# Editing a nanobody against a bacterial diphosphokinase

The target is 2-amino-4-hydroxy-6-hydroxymethyldihydropteridine diphosphokinase, an enzyme of folate synthesis, from Bacteria division WOR-3. The binder is a 124-residue nanobody, numbered sequentially rather than by an antibody scheme.

Target sequence: MSQVFLGLGSNLGNRLANLEKAVAGIGRFGAVRRSSWYETEPVGLAGAGRFLNGVVSLETNQGPFVLLDNLVGIEQGLGRDPKRKDGSRTIDIDILLYGQQVISNSRLVIPHPRMHQRAFVLVPLVELAPDTVHPLLGVTVLSLLQSVETREVKVYTES

Starting binder: QVQLVESGGSLVQPGGSLRLSCAASGRTFSKLDVGWFRQAPGKEREFVAAIAGGNIPANYADSAKGRFTLSRDNTKNTVYLQMNSLKPDDTAVYYCAADDYFKSSLFADYWDYWGQGTQVTVSS

This is the structural model for those sequences.
């Protein structure tokens, strides 16, 4: 049984519905908890819609590569179009941490190589698990959050 | 829009070295994630190496570790792949790819921008 942290994002279509369907799909692989959803500006994507982002904690017996294949299947089932080149995504599901494992090969890089620099990852991750240690950097994710700008990451509330 | 142009592919003998270049234009390069993929005849395009923006260390496929070195020159908007100890199995078209969002999964389908490729041939 491993605790996995997943980054989720959507900036195309009904973003909230896409994220909720992704969480339901992830729940087929183990027990889930999720953060609040956050609205963020797209980086380097002029004209693209604003993202909704969040983090899911998953407790699972699946190994990292079987899990990866299943997560790809969820993205495809929700209409992720790899031919779309405008930065718009119905859904992104990304493995941030897989327990304390360090993986770096042709299929998968864990810890996610940019997670420590991304407020849209760290804000929701700290909501779920502030004391989790980044296995390469040796510090908590709460400590990592203190080193990034968070002004552009706002809690999403439906109105 | 990002445009990528690869160069440096050539015919070399086994044990030789090549340096491939990927020049990017049309966007702030220092924030792009850049990767190299290769495709041998009759095979799927496979990951070789990638370097994320923001001075993050490069990641390598097992077949490249210890032989290939990826480096980034933000002043020239260029990524270099230094390939040493080349083997016949390294023969392929090498493609540069770029993306605004680095995924932990390294599948080629997740990369938004692609160059046209440069041929590397390691003689028998």
């Amino acid at each position: 049984m491993s605790q996995v942290f997943l980054g989720l994002g959507s900036n195309l279509g009904n973003r909230l519905a896409n994220l909720e369907k992704a969480v339901a799909g992830i729940g087929r692989f183990g027990a889930v908890r999720r953060s609040s959803w956050y609205e963020t500006e797209p980086v380097g994507l002029a004209g693209a819609g604003r993202f909704l982002n969040g983090v899911v904690s998953l407790e699972t017996n699946q190994g990292p590569f079987v899990l990866l294949d299943n997560l790809v299947g969820i993205e495809q089932g929700l209409g992720r179009d790899p031919k779309r080149k405008d930065g718009s995504r119905t859904i992104d599901i990304d493995i941030l941490l897989y327990g304390q494992q360090v993986i770096s090969n042709s299929r998968l890089v864990i810890p996610h190589p940019r997670m420590h620099q991304r407020a849209f990852v760290l804000v929701p991750l700290v909501e779920l698990a502030p004391d989790t240690v980044h296995p390469l950097l040796g510090v908590t994710v709460l400590s990592l959050l203190q080193s990034v700008e968070t002004r552009e990451v706002k809690v999403y509330t439906e109105s | 829009q990002v445009q990528l142009v690869e160069s440096g592919g050539s015919l070399v003998q086994p044990g030789g070295s090549l340096r491939l270049s990927c020049a990017a234009s049309g966007r702030t390069f220092s924030k792009l994630d850049v990767g190299w993929f290769r495709q041998a005849p009759g095979k799927e395009r496979e990951f070789v190496a990638a370097i994320a923006g923001g001075n993050i260390p490069a990641n390598y496929a097992d077949s490249a570790k210890g032989r290939f070195t990826l480096s980034r020159d933000n002043t020239k908007n260029t990524v270099y792949l230094q390939m040493n100890s080349l083997k016949p199995d390294d023969t392929a078209v090498y493609y540069c790819a770029a993306d605004d969002y680095f995924k932990s999964s390294l599948f080629a389908d997740y990369w938004d921008y692609w160059g046209q490729g440069t041929q590397v041939t390691v003689s028998s």

The site includes target strand residues Asp92 to Ile95, helix residues Leu68, Glu75 and Phe120, and a loop region from Ser104 to Arg114. The binder's CDR3 makes most of the starting contacts, with CDR1, CDR2 and the framework adding others.

All structures and binding changes here come from computation on predicted interfaces, not from measurement. Each round edits the reference, the best design so far, and is compared with it.

## Round 1

Is there any binding penalty from Y101D with K103N?

Result: Yes, a large predicted penalty, and no reliable pose emerges. In the reference, CDR3's Tyr101 lies against target Arg118 and Phe120 and hydrogen-bonds to Asp94. Binder Lys103 forms salt bridges with target Glu75 and Asp92. Removing a ring and a positive charge while adding an acid probably suits this acidic patch poorly, though the two edits cannot be separated.

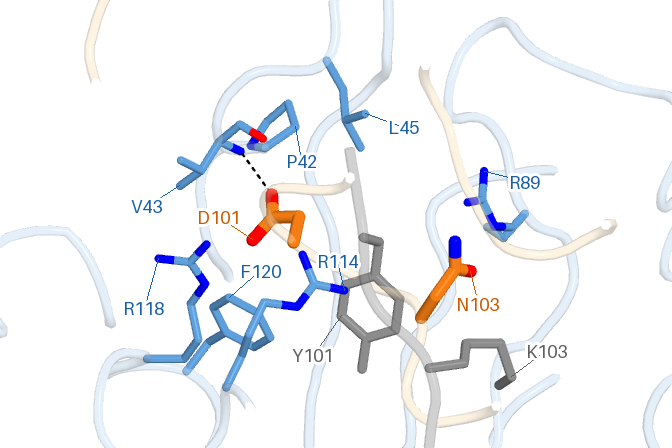
Y101D and K103N, with old side chains gray, new ones orange and target residues, including Arg118 and Phe120, blue. Only one of the repeated predictions is pictured each time, with dashes for its possible hydrogen bonds; a bond that most other predictions lack is treated as absent in the text.

## Round 2

Is the G53A, I56G variant predicted to bind the target more strongly?

Result: No, it appears comparable, so the reference stays. In CDR2, Ala53 only grazes target Arg114 and Gln117, as glycine does. Gly56 gives up the isoleucine's packing against target Pro113, Arg114 and Gln117. Binder Lys31 loses its backbone hydrogen bond to target Arg114, while binder Tyr101 gains contact with target Asp92. The Ile56 side chain seems dispensable in this design, unless other changes compensate.

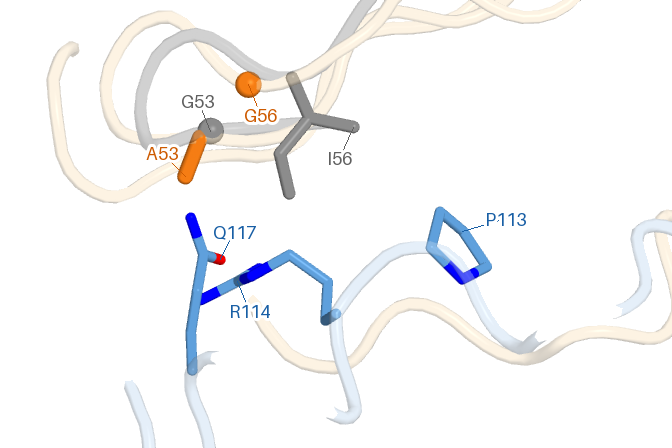
G53A and I56G beside target Pro113, Arg114 and Gln117.

## Round 3

What do A52L and N59F together mean for target engagement?

Result: Probably much weaker engagement, with no dependable model of the complex. In the reference's CDR2, Ala52 rests against target Arg114 and Asn59 against target Val109. Both replacements are bulkier, so crowding at either spot is a plausible cause.

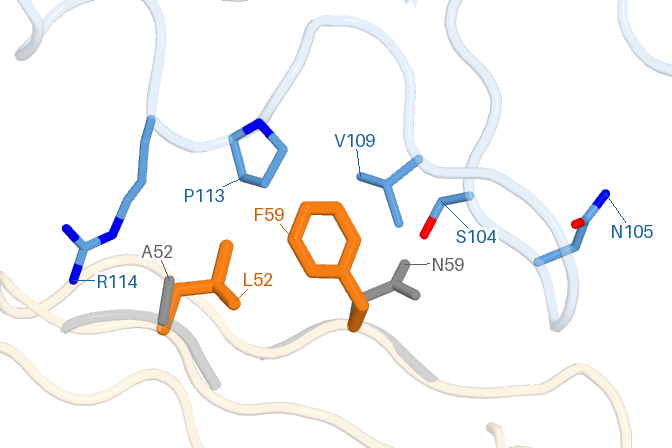
A52L and N59F laid onto the earlier pose, near target Val109, Pro113 and Arg114.

## Round 4

If you tried G54D, F102R and D109E, what outcome for binding would you anticipate?

Result: A predicted improvement, and all three edits enter the reference. In CDR3, Arg102 keeps the phenylalanine's backbone hydrogen bond to target His112 and its packing against Pro113, and adds a backbone bond to target Arg118. Binder Glu109 settles against target Pro82, which the shorter aspartate only brushes, and its backbone bonds to target Lys85. CDR2's Asp54, like the glycine, hardly meets target Gln117.

Elsewhere, binder Leu32 and Asp33 gain contacts with target Arg114 as binder Ile56 loses one, and binder Ser104 now lies against target His112. A better-seated CDR3 may explain the gain, but no edit can be credited alone.

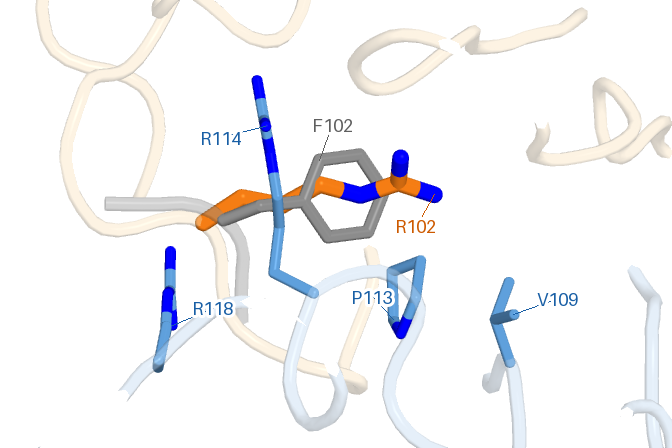
F102R with target Val109, Pro113, Arg114 and Arg118.

## Round 5

Does binding rise after D100E and Y101N?

Result: No, it is predicted to fall. In the current reference, binder Tyr101 lies among target Pro42, Val43, Phe51, Arg89 and Phe120 and hydrogen-bonds to the Val43 backbone, while binder Asp100 touches target Gly44. Both replacements merely skim target Arg118. Binder Arg102 also loses its bond to Arg118, and framework Ala61 leaves target Ser106. Asparagine probably cannot cover the largely nonpolar surface that the ring does.

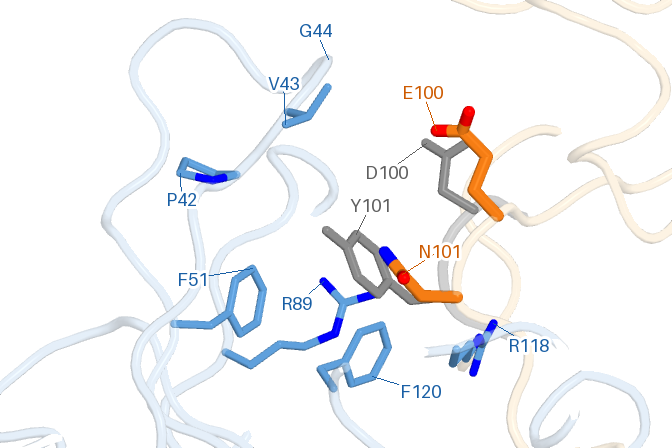
D100E and Y101N among target Pro42, Val43, Gly44, Phe51 and Phe120.

## Round 6

Does the D100K, L106F, F107P variant show enhanced affinity over the reference?

Result: No, predicted affinity is greatly diminished, and the binder cannot be placed reliably. Besides the Asp100 contact with target Gly44, these edits disturb two hydrophobic CDR3 residues. Leu106 lies along target Ser106 to Val109, backbone bonded to backbone at Arg107, and Phe107 covers target Leu68 and Val72. Phenylalanine may overfill the first spot, while proline removes an aromatic ring and constrains the loop.

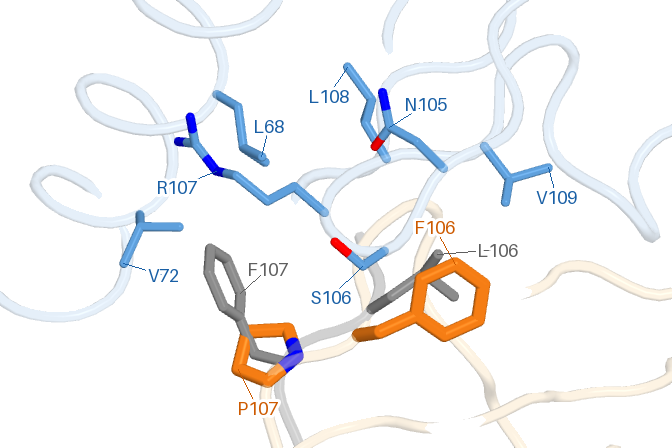
L106F and F107P near target Leu68, Val72 and Ser106 to Val109.

## Round 7

Do D100K and R102L carry any binding penalty?

Result: Yes, a predicted penalty. Binder Leu102 keeps the arginine's contacts with target His112, Pro113 and Arg118, so those do not require arginine. Binder Lys100 trades packing against target Gly44 for a backbone bond to Arg118. Binder Arg27, Leu106 and Tyr110 lose contacts with target Gly44, Leu108 and Pro82, respectively. These scattered losses suggest a looser fit, which either edit could cause.

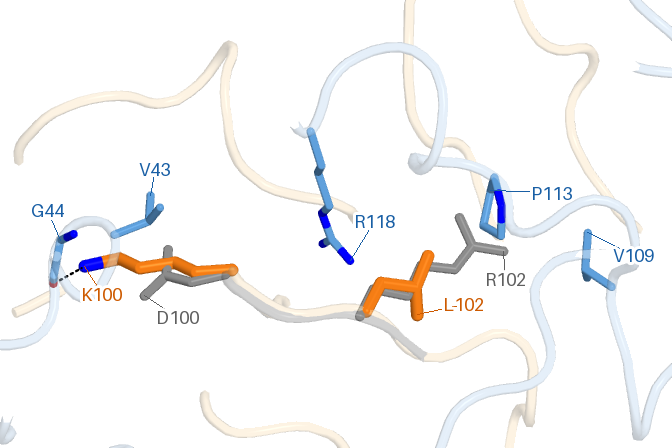
D100K and R102L near target Gly44, Pro113 and Arg118.

## Round 8

Is the L32Y, L106F variant predicted to bind more strongly?

Result: No, it appears to bind far more weakly and has no trustworthy pose. In the reference, CDR1's Leu32 bonds to target Arg114 through its backbone, and CDR3's Leu106 fits against target Ser106 to Val109. A second collapse involving L106F suggests that a ring is too bulky there, although the tyrosine could also contribute.

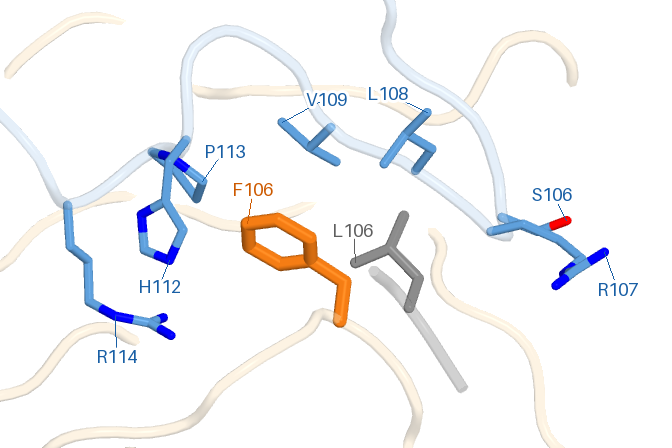
L106F beside target Ser106, Arg107, Leu108 and Val109.

## Round 9

What is the predicted consequence of P57F with D100K for target engagement?

Result: Probably weaker engagement. CDR2's Phe57 reaches target His116 and Leu136, where proline has no lasting contact, but neighboring Ile56 loses His116. Binder Lys100 only brushes target Gly44 and Arg118, and CDR1's Arg27 and Leu32 lose their hydrogen bonds to target Gly44 and Arg114. D100K again accompanies a decline, perhaps because a positive charge is unwelcome near target Arg118.

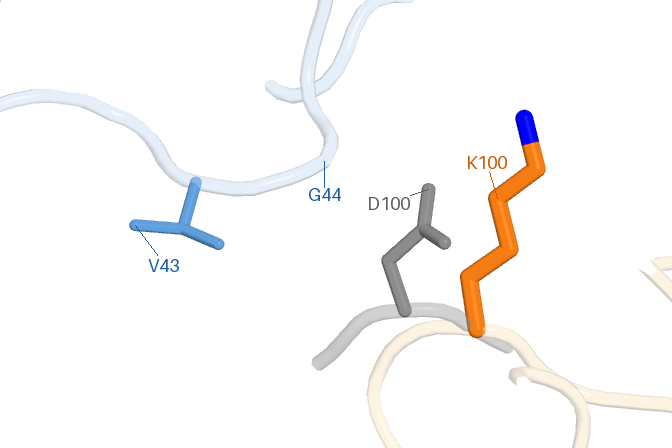
D100K next to target Val43 and Gly44.

## Round 10

What would you anticipate for binding if you tried A52G and D99I?

Result: A predicted improvement, and both edits join the reference. The contacts do little to explain it. Binder Gly52 gives up the alanine's packing against target Arg114, and CDR3 position 99 has no stable target contact as either aspartate or isoleucine. Binder Asp100 gains contact with target Leu45, while binder Leu32 loses its bond to Arg114. The benefit may be indirect, through the way the loops settle.

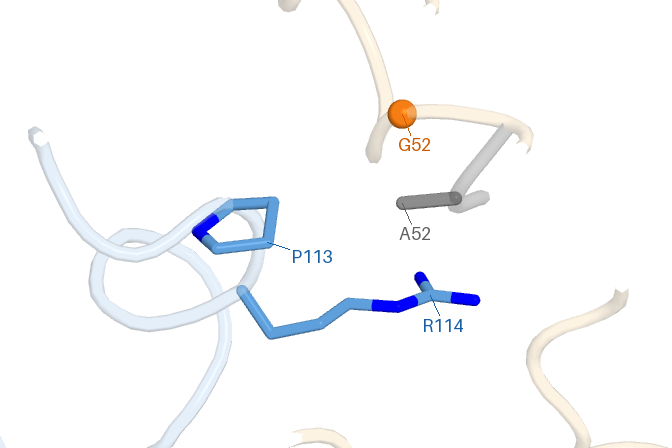
A52G beside target Pro113 and Arg114.

## Round 11

Does binding rise after R27M, N59D and D100P?

Result: No, it falls in the prediction. Binder position 27 now has no persistent target contact with either side chain, and Pro100 keeps the aspartate's contact with target Leu45. Binder Asp59 only grazes target Val109, where asparagine packs, and Arg114. Framework Phe47 and Ala61 both leave target Ser106, and binder Tyr110 leaves target Pro82. A charge at position 59 may unsettle this edge, though proline could also reshape CDR3.

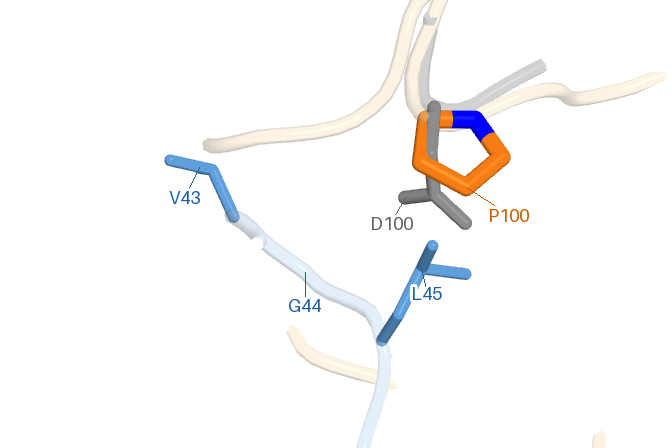
D100P with target Val43, Gly44 and Leu45.

## Round 12

Does the G53Q, N59R variant show enhanced affinity over the reference?

Result: No, modelled affinity is sharply diminished, without a credible pose. In the reference, binder Gly53 sits just off target Pro113, Arg114, His116 and Gln117, and binder Asn59 rests on target Val109. Two longer side chains may not fit, and arginine adds positive charge to a region that already holds target Arg114.

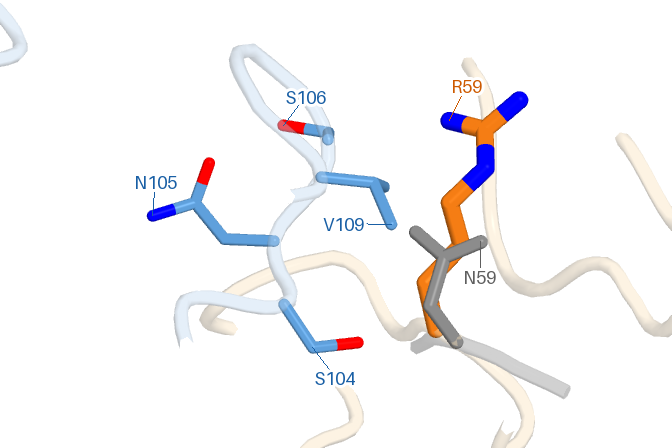
N59R near target Ser104, Asn105, Ser106 and Val109.

## Round 13

Is there any binding penalty from D54E, N55T and S104M?

Result: Yes, a large predicted one, and the pose changes. In the reference, binder Ser104 hydrogen-bonds to target Asp94 and to the backbones of Ile95 and Val109. Met104 loses these bonds, instead bonding to target His112 and lying against it, Met115, Arg118, Phe120 and Val121. Binder Asp54, which by now hydrogen-bonds to target His116 and Gln117, loses both as glutamate, and Thr55 drops the asparagine's faint contact with target Leu137. The new packing probably cannot replace the serine's precise polar fit.

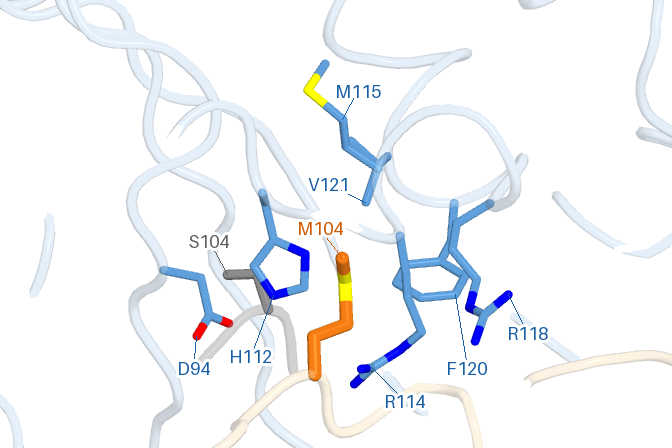
S104M, with the old binder laid onto the new pose, near target Asp94, His112, Met115 and Phe120.

## Round 14

Is the G53D, F107V variant predicted to bind more strongly?

Result: No, it appears to bind more weakly. Binder Asp53 forms a salt bridge with target Arg114, which glycine barely reaches. Binder Val107, however, no longer holds the phenylalanine's contacts with target Leu68 and Val72. Valine is likely too short for that hydrophobic patch, and the salt bridge does not rescue the pair.

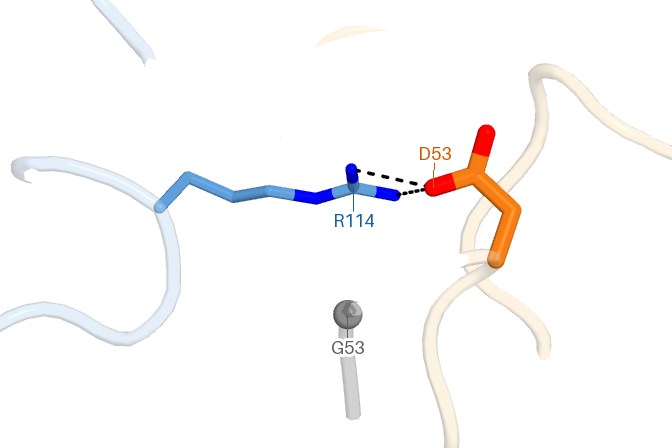
G53D and target Arg114, with the old binder laid onto the new pose.

## Round 15

What do T28S, G53N and I56G mean for target engagement?

Result: Probably much weaker engagement. CDR1 position 28 stays clear of the target either way, and binder Asn53 gains a hydrogen bond to target Arg114. Gly56 abandons the isoleucine's packing against target Pro113, His116, Leu136 and Leu137. Binder Tyr101 and Arg102 also lose their bonds to target Val43 and Arg118. Since I56G is tolerated in round 2, either Ile56 matters more in this reference or the accompanying edits do the damage.

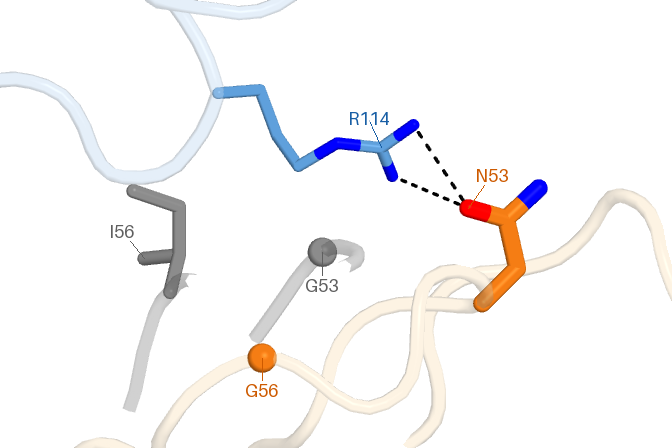
G53N and I56G with target Arg114, the old binder laid onto the new pose.

## Round 16

If you tried G53T, Y101W and Y110Q, what would you expect for binding?

Result: A steep predicted decline, with no convincing placement. In the reference, binder Tyr101 lies against target Pro42, Leu45 and Phe120 and bonds to the Val43 backbone. Binder Tyr110 bonds to target Glu75 and rests on Pro82. Tryptophan lacks the hydroxyl, glutamine lacks the ring, and threonine adds a branch at position 53 near target Arg114. Any of these could contribute.

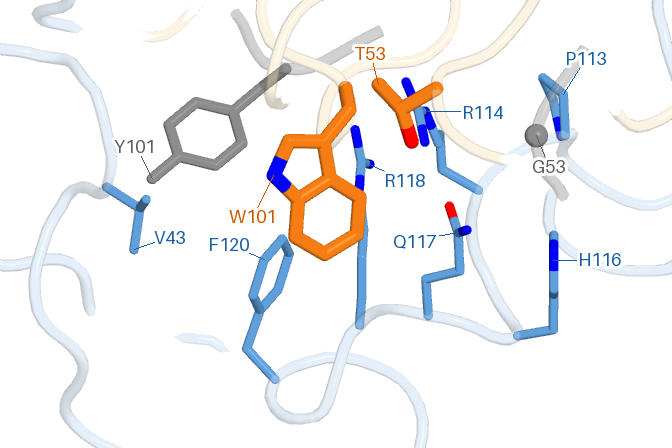
G53T and Y101W laid onto the earlier pose, near target Val43, Arg114 and Phe120.

## Round 17

Does binding rise after R27N, N59D and S104F?

Result: No, it is predicted to fall heavily, and the pose is uncertain. Binder Arg27 has no lasting contact to lose, but Asn59 lies against target Val109, and Ser104 bonds to target Asp94, Ile95 and Val109. N59D accompanies a milder loss in round 11, which makes S104F the likelier culprit: a bulky ring cannot supply the serine's hydroxyl.

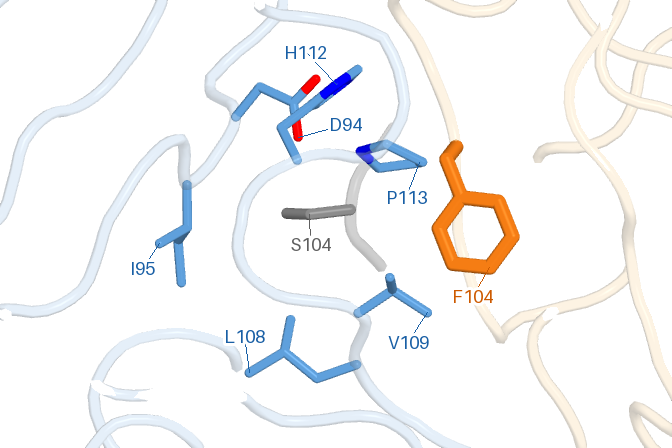
S104F laid onto the earlier pose, among target Asp94, Ile95, Val109 and His112.

## What the target wants

The best design is the round 10 reference, carrying A52G, G54D, D99I, F102R and D109E. It is predicted to bind far better than the start, with a moderately confident interface.

Final binder: QVQLVESGGSLVQPGGSLRLSCAASGRTFSKLDVGWFRQAPGKEREFVAAIGGDNIPANYADSAKGRFTLSRDNTKNTVYLQMNSLKPDDTAVYYCAAIDYRKSSLFAEYWDYWGQGTQVTVSS

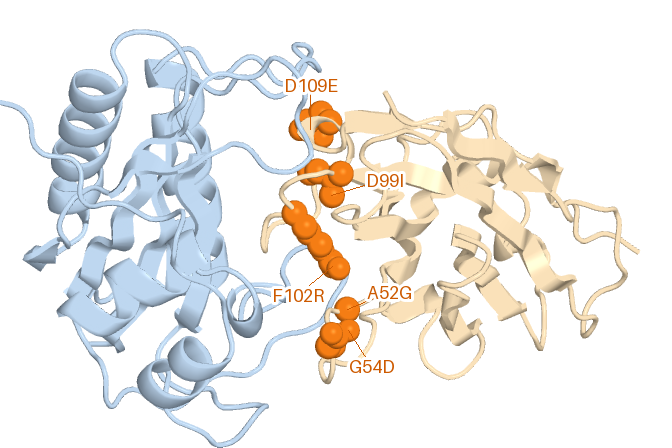
The whole final complex, with the target pale blue, the binder pale orange and side chains that differ from the start as orange spheres.

The predictions favor an interface carried by CDR3, although grouped edits leave each position's share an inference. Its polar core is binder Lys103, whose charge pairs with target Glu75 and Asp92, and the small, hydrogen-bonding Ser104 at target Asp94. Around it, the models prefer tyrosine at binder 101 against target Pro42 and Phe120, leucine at 106 along target Ser106 to Val109, phenylalanine at 107 over target Leu68 and Val72, and tyrosine at 110 by target Glu75 and Pro82.

In support, the favored binder keeps Asp100 at target Leu45, Arg102 at Pro113 and Glu109 at Pro82. Its CDR2 is small at 52 and 53, with Asp54 bonding to target His116 and Gln117, hydrophobic Ile56 at Pro113 and Leu136, and neutral Asn59 at Val109. The unedited binder Asp33 and Asp112 pair with target Arg114 and Arg89.

The predictions argue against bulk at binder 52, 53, 59, 104 and 106, lysine at 100, and replacing the rings at 101, 107 and 110. They also warn against prizing one new contact: an added salt bridge or hydrophobic patch can accompany weaker predicted binding when established contacts slip.